Engineer: The surface our nanobody covers is a largely hydrophobic patch of strands and nearby loops on a DUF6876 domain-containing protein from Burkholderiaceae.

The target is: MSQTDTLDAQTLAMFTGTENYYNQGPVLKHAIVTDGVHYLMTHGMAWLVTDALAVVVTRTQHDGFWSITFTPHADGSGELVITDGNELEIHRQHYARHAYTLTAPLRLFAVFTDIERPRWLAMLASEY

The starting nanobody is: EVQLVESGGGLVQPGGSLTLSCAASGFTLGGKESAWYRQAPGKKRELVAGINIPGETVYMDSVKGRFTISRDNAKNSVYLQMNSLRAEDTAVYYCATALRMNFRPDFDEGDFNLWGQGTLVTVSS

Analyst: Target F65, F109, V111 and M123 lie on those strands, and Y128 ends the chain. Numbering is sequential, with no antibody scheme. Every structure and change in binding here is a prediction, not a measurement.

Engineer: Would you keep or drop the binder swap N52V?

Analyst: Drop it; predicted binding suffers badly. N52 in CDR2 rests against target Y128, while the valine candidate has no reliable pose. Branching near the backbone, or losing the polar amide, may distort the loop.

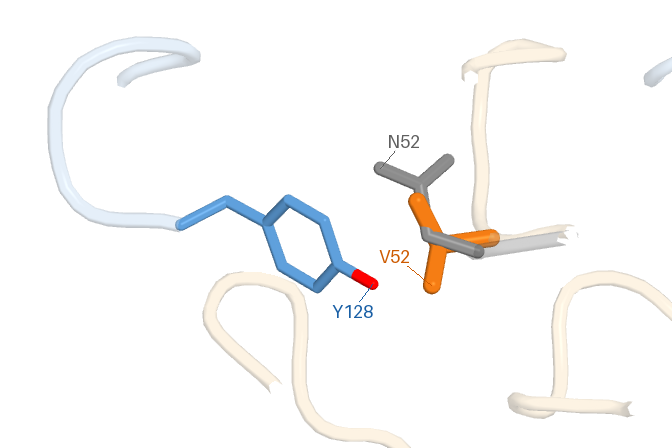
N52V is overlaid on the earlier pose, with the old side chain gray, the new one orange and target Y128 blue. The close-ups each come from a single predicted structure, whose polar contacts are dashed; the text counts only contacts that most of the models share.

Engineer: Is I53W worth synthesizing for tighter binding?

Analyst: No, it is predicted to bind far worse. I53 in CDR2 contacts target F65, V111 and Y128, and its backbone hydrogen-bonds to Y128. No convincing complex emerges with tryptophan, which is probably too bulky.

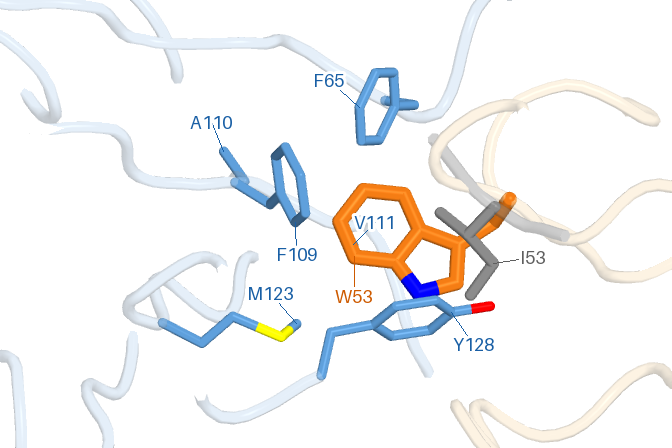
I53W is overlaid on the earlier pose beside target F65, V111 and Y128.

Engineer: Is F103N an improvement or a regression over the running best?

Analyst: A predicted regression. F103 in CDR3 lies against target M123 and Y128, and asparagine leaves the pose uncertain. A small amide seems a poor partner for those greasy side chains.

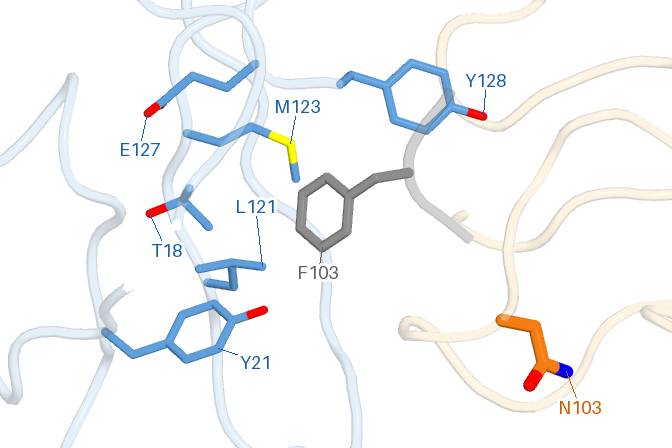
F103N is overlaid on the earlier pose near target Y21, M123 and Y128.

Engineer: How does F103G bind compared with the running best?

Analyst: More weakly, as modelled. Glycine removes the ring that meets target M123 and Y128, and no clear pose remains. It may also loosen CDR3.

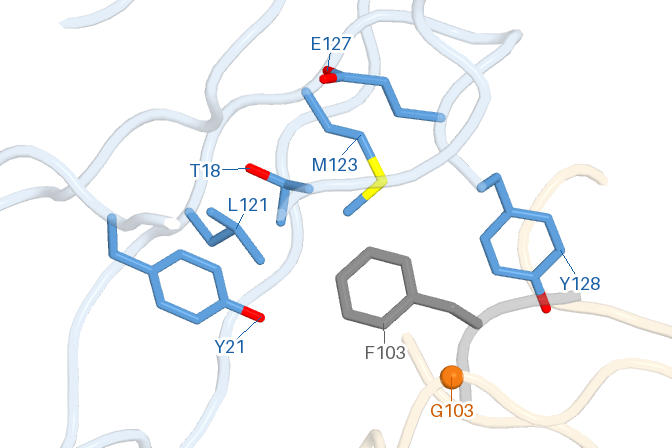
F103G appears with target Y21, M123 and Y128.

Engineer: Verdict on P105S?

Analyst: Detrimental to predicted binding. P105 in CDR3 leans on target Y128, whereas the serine candidate cannot be placed reliably. Proline likely supplies both a nonpolar face for the tyrosine and stiffness for the loop.

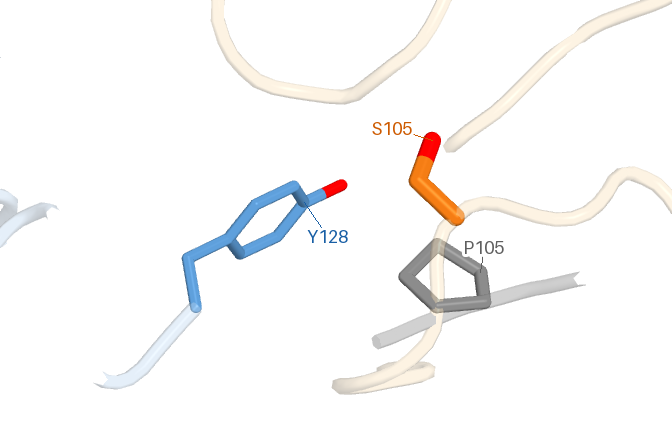
P105S appears beside target Y128.

Engineer: Would you keep F103L?

Analyst: Drop it; computed binding weakens. Leucine is still hydrophobic, yet gives no dependable pose. With asparagine and glycine also worse, I infer that target M123 and Y128 favor the reach and flat face of phenylalanine.

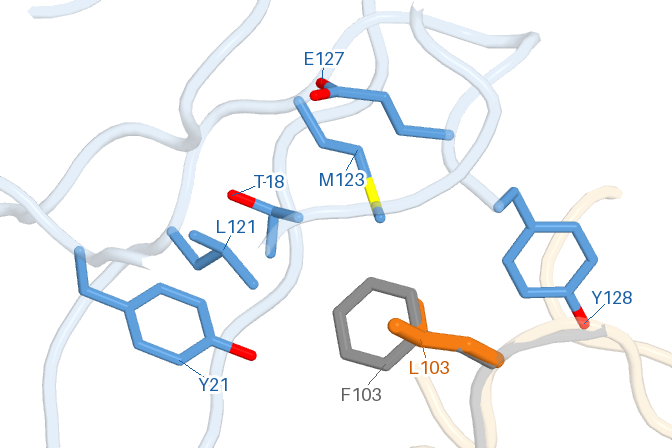
F103L appears with target Y21, M123 and Y128.

Engineer: Is the binder's F112S worth making?

Analyst: No, expect much weaker binding. This CDR3 phenylalanine has no consistent contact with the target, yet serine leaves the complex unresolved. Contacts don't explain that; the ring may support the loop's own fold.

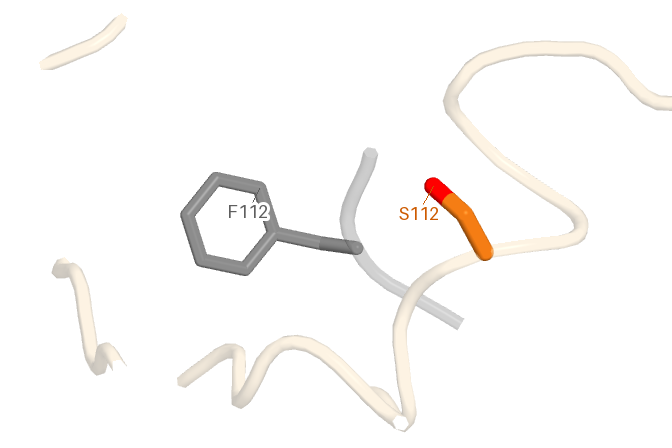
F112S is overlaid on the earlier pose, with no target residue close enough to draw.

Engineer: Is G30I a step forward or back?

Analyst: Back, in the prediction. G30 in CDR1 grazes target D63 and G64, and with isoleucine the placement is doubtful. A branched hydrocarbon probably suits this polar loop poorly, since it cannot hydrogen-bond.

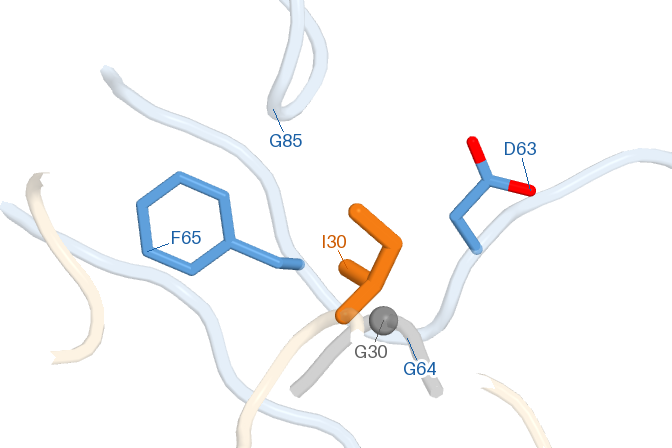
G30I appears beside target D63, G64 and F65.

Engineer: Describe how M101T binds relative to the running best.

Analyst: It is predicted to bind more weakly. M101 in CDR3 reaches target V111 and M123, while threonine yields no trustworthy pose. It may be too short and polar for those hydrophobic strand residues.

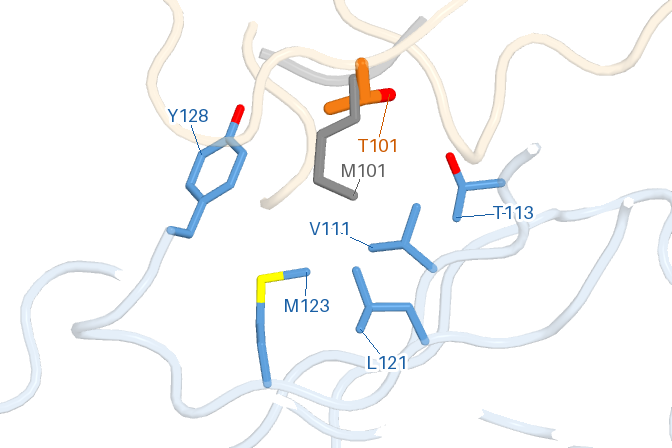
M101T is overlaid on the earlier pose near target V111, T113 and M123.

Engineer: Verdict on N102I?

Analyst: Strongly beneficial to predicted binding, and it becomes the running best. This CDR3 position only brushes target Y128 before and after, so its own contacts don't explain the gain. Elsewhere, the backbones of binder framework residues R71 and N73 gain hydrogen bonds to target N86, and binder R104 gains one to the backbone of target S126. Binder I53 loses contact with target V111. Isoleucine may reshape CDR3 and shift how the nanobody sits.

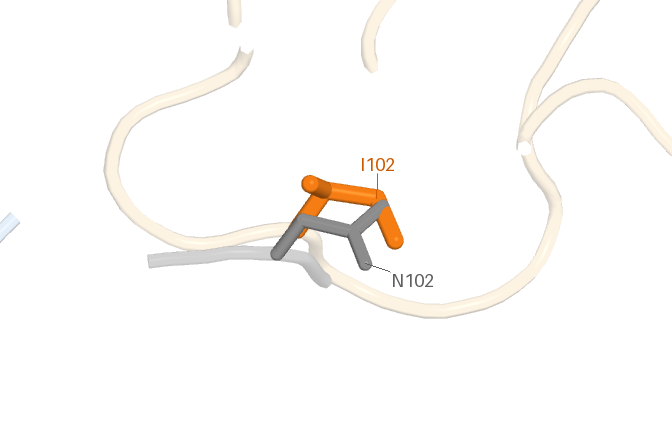
N102I is shown with no target residue close enough to draw.

Engineer: With N102I carried forward, would you keep or drop I53W?

Analyst: Drop it; predicted binding falls sharply. Isoleucine here still contacts target F65 and Y128 and keeps its backbone hydrogen bond, while tryptophan again has no credible pose. The same result in both backgrounds suggests limited room.

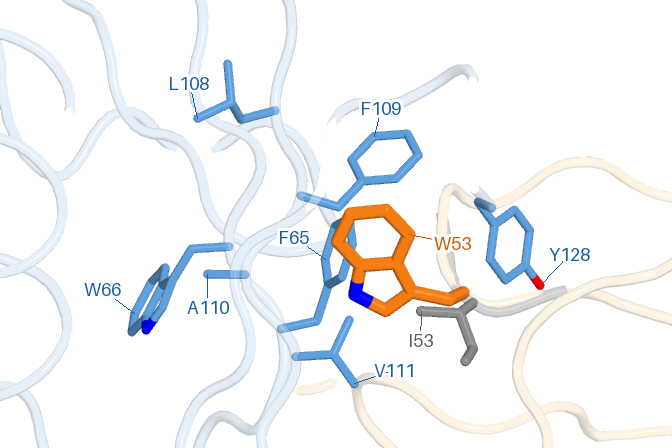
I53W is overlaid on the earlier pose beside target F65, F109 and Y128.

Engineer: Does G31E merit synthesis?

Analyst: No, it is expected to bind far worse. G31 in CDR1 skims target G64, F65 and V111, and the glutamate candidate finds no settled position. It probably pushes bulk and charge into a close, mostly nonpolar space.

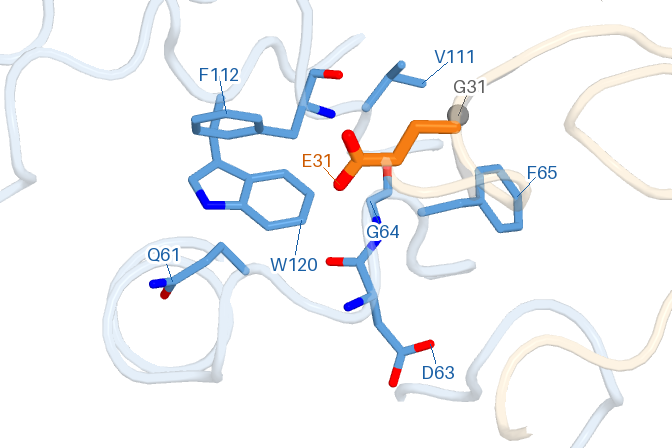
G31E is overlaid on the earlier pose near target G64, F65 and V111.

Engineer: Is G30S an improvement or a regression?

Analyst: A predicted improvement, and it joins N102I in the running best. Glycine here lightly touches target G64 and F65; serine hydrogen-bonds to both backbones and sits against target D63. Its small hydroxyl seems to offer this loop what isoleucine cannot. Binder T28 also gains a hydrogen bond to the backbone of target H62, binder N73 adds one to target N86, and binder I53 regains target V111.

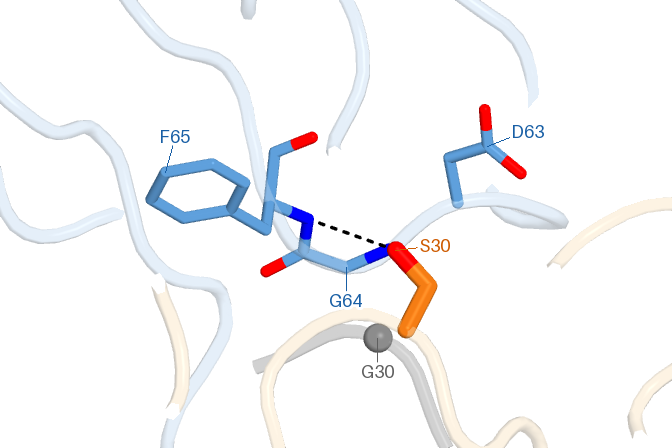
G30S appears beside target D63, G64 and F65.

Engineer: How does R104Y compare with that running best?

Analyst: Its modelled binding is far weaker. R104 in CDR3 hydrogen-bonds to the backbones of target T16 and S126, and pairs backbone to backbone with target Y128. Tyrosine keeps the T16 contacts and rests on Y128, but loses the other bonds. Binder R71 and N73 also lose their bonds to target N86. A new bond from binder R100 to the backbone of target D114 apparently cannot compensate.

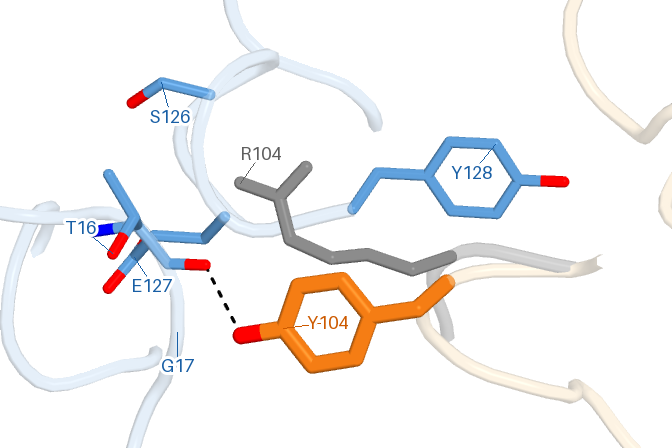
R104Y appears with target T16, S126 and Y128.

Engineer: Your verdict on N52I?

Analyst: Severely detrimental, by prediction. Asparagine contacts target Y128, while isoleucine, like valine, leaves the pose in doubt. Both are nonpolar and branch near the backbone, so either shape or lost polarity could be responsible.

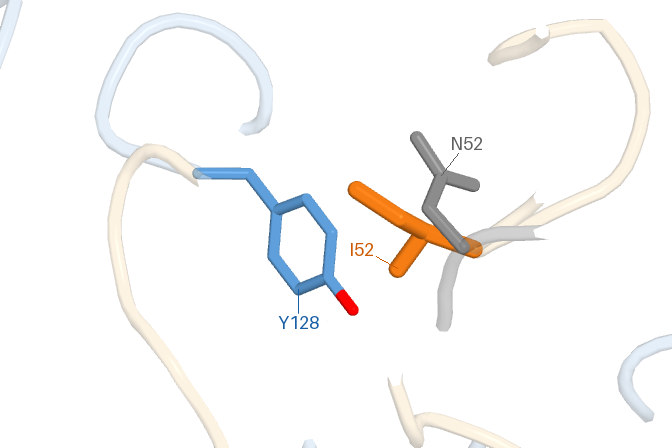
N52I appears beside target Y128.

Engineer: Keep or drop P54V?

Analyst: Drop it; computed binding suffers greatly. Valine touches the same target residues as this CDR2 proline: F65, F109 and Y128. However, binder T28 and R71 lose their hydrogen bonds to target H62 and N86 respectively, and binder I53 parts from target V111. Proline may hold a turn that aligns the wider interface.

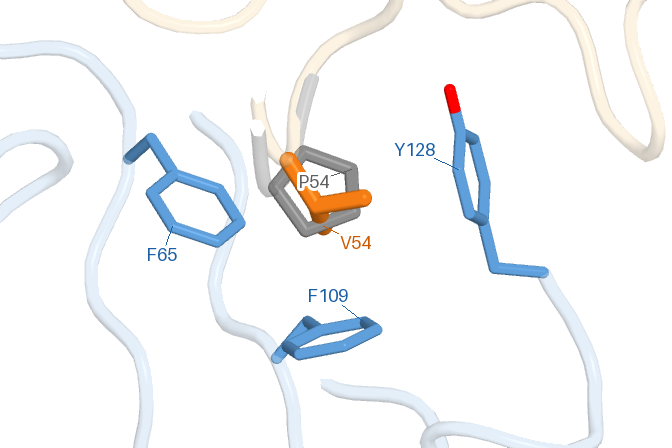
P54V appears with target F65, F109 and Y128.

Engineer: Is P54F worth synthesizing?

Analyst: No, predicted binding is far worse. Proline nestles among target F65, F109 and Y128, but phenylalanine gives no reliable complex. Like valine it removes the backbone constraint, and it may also crowd those rings.

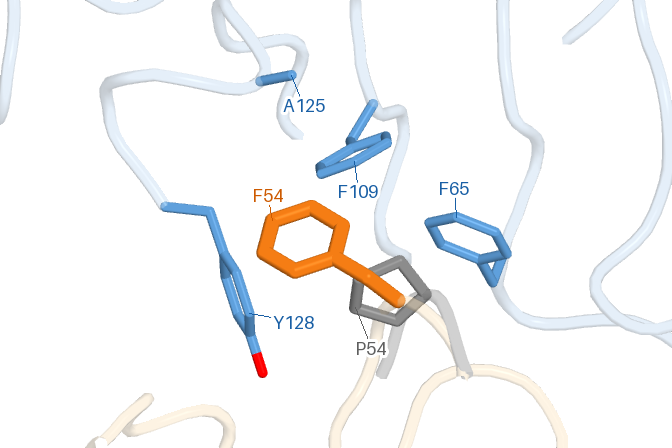
P54F is overlaid on the earlier pose near target F65, F109 and Y128.

Engineer: Which candidate is best overall?

Analyst: The one carrying N102I and G30S, which has a confidently modelled interface and far better predicted binding than the start.

Its sequence is: EVQLVESGGGLVQPGGSLTLSCAASGFTLSGKESAWYRQAPGKKRELVAGINIPGETVYMDSVKGRFTISRDNAKNSVYLQMNSLRAEDTAVYYCATALRMIFRPDFDEGDFNLWGQGTLVTVSS

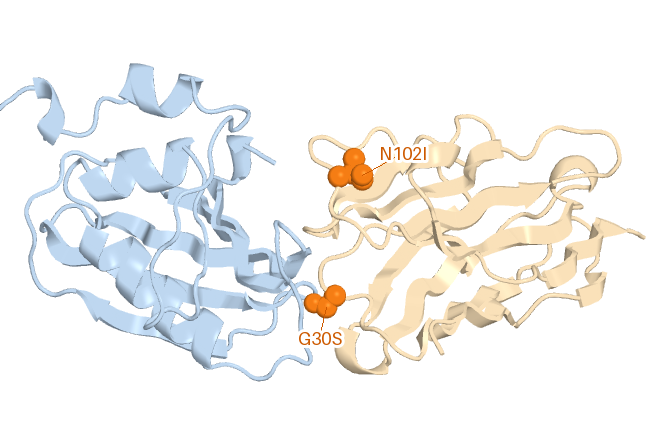
The whole final complex shows the target in pale blue and the binder in pale orange, with the G30S and N102I side chains as orange spheres.

Engineer: What does this target want from a binder?

Analyst: The predictions favor surrounding target Y128 with binder N52, I53, P54, M101, F103 and P105, several of which also cover the hydrophobic strands. That means a small amide at 52, a medium aliphatic side chain at 53, prolines at 54 and 105, a long nonpolar side chain at 101 and an aromatic ring at 103. Around that core, they favor hydrogen bonds from binder T28, S30 and R104 to the target's backbone, and from binder R71 and N73 to target N86. Binder I102 and F112 are preferred despite little direct contact, perhaps for loop shape.

They disfavor branched hydrophobic residues at binder positions 30 and 52, glutamate at 31, tryptophan at 53, tyrosine at 104, replacing either proline, and shrinking 101, 103 or 112.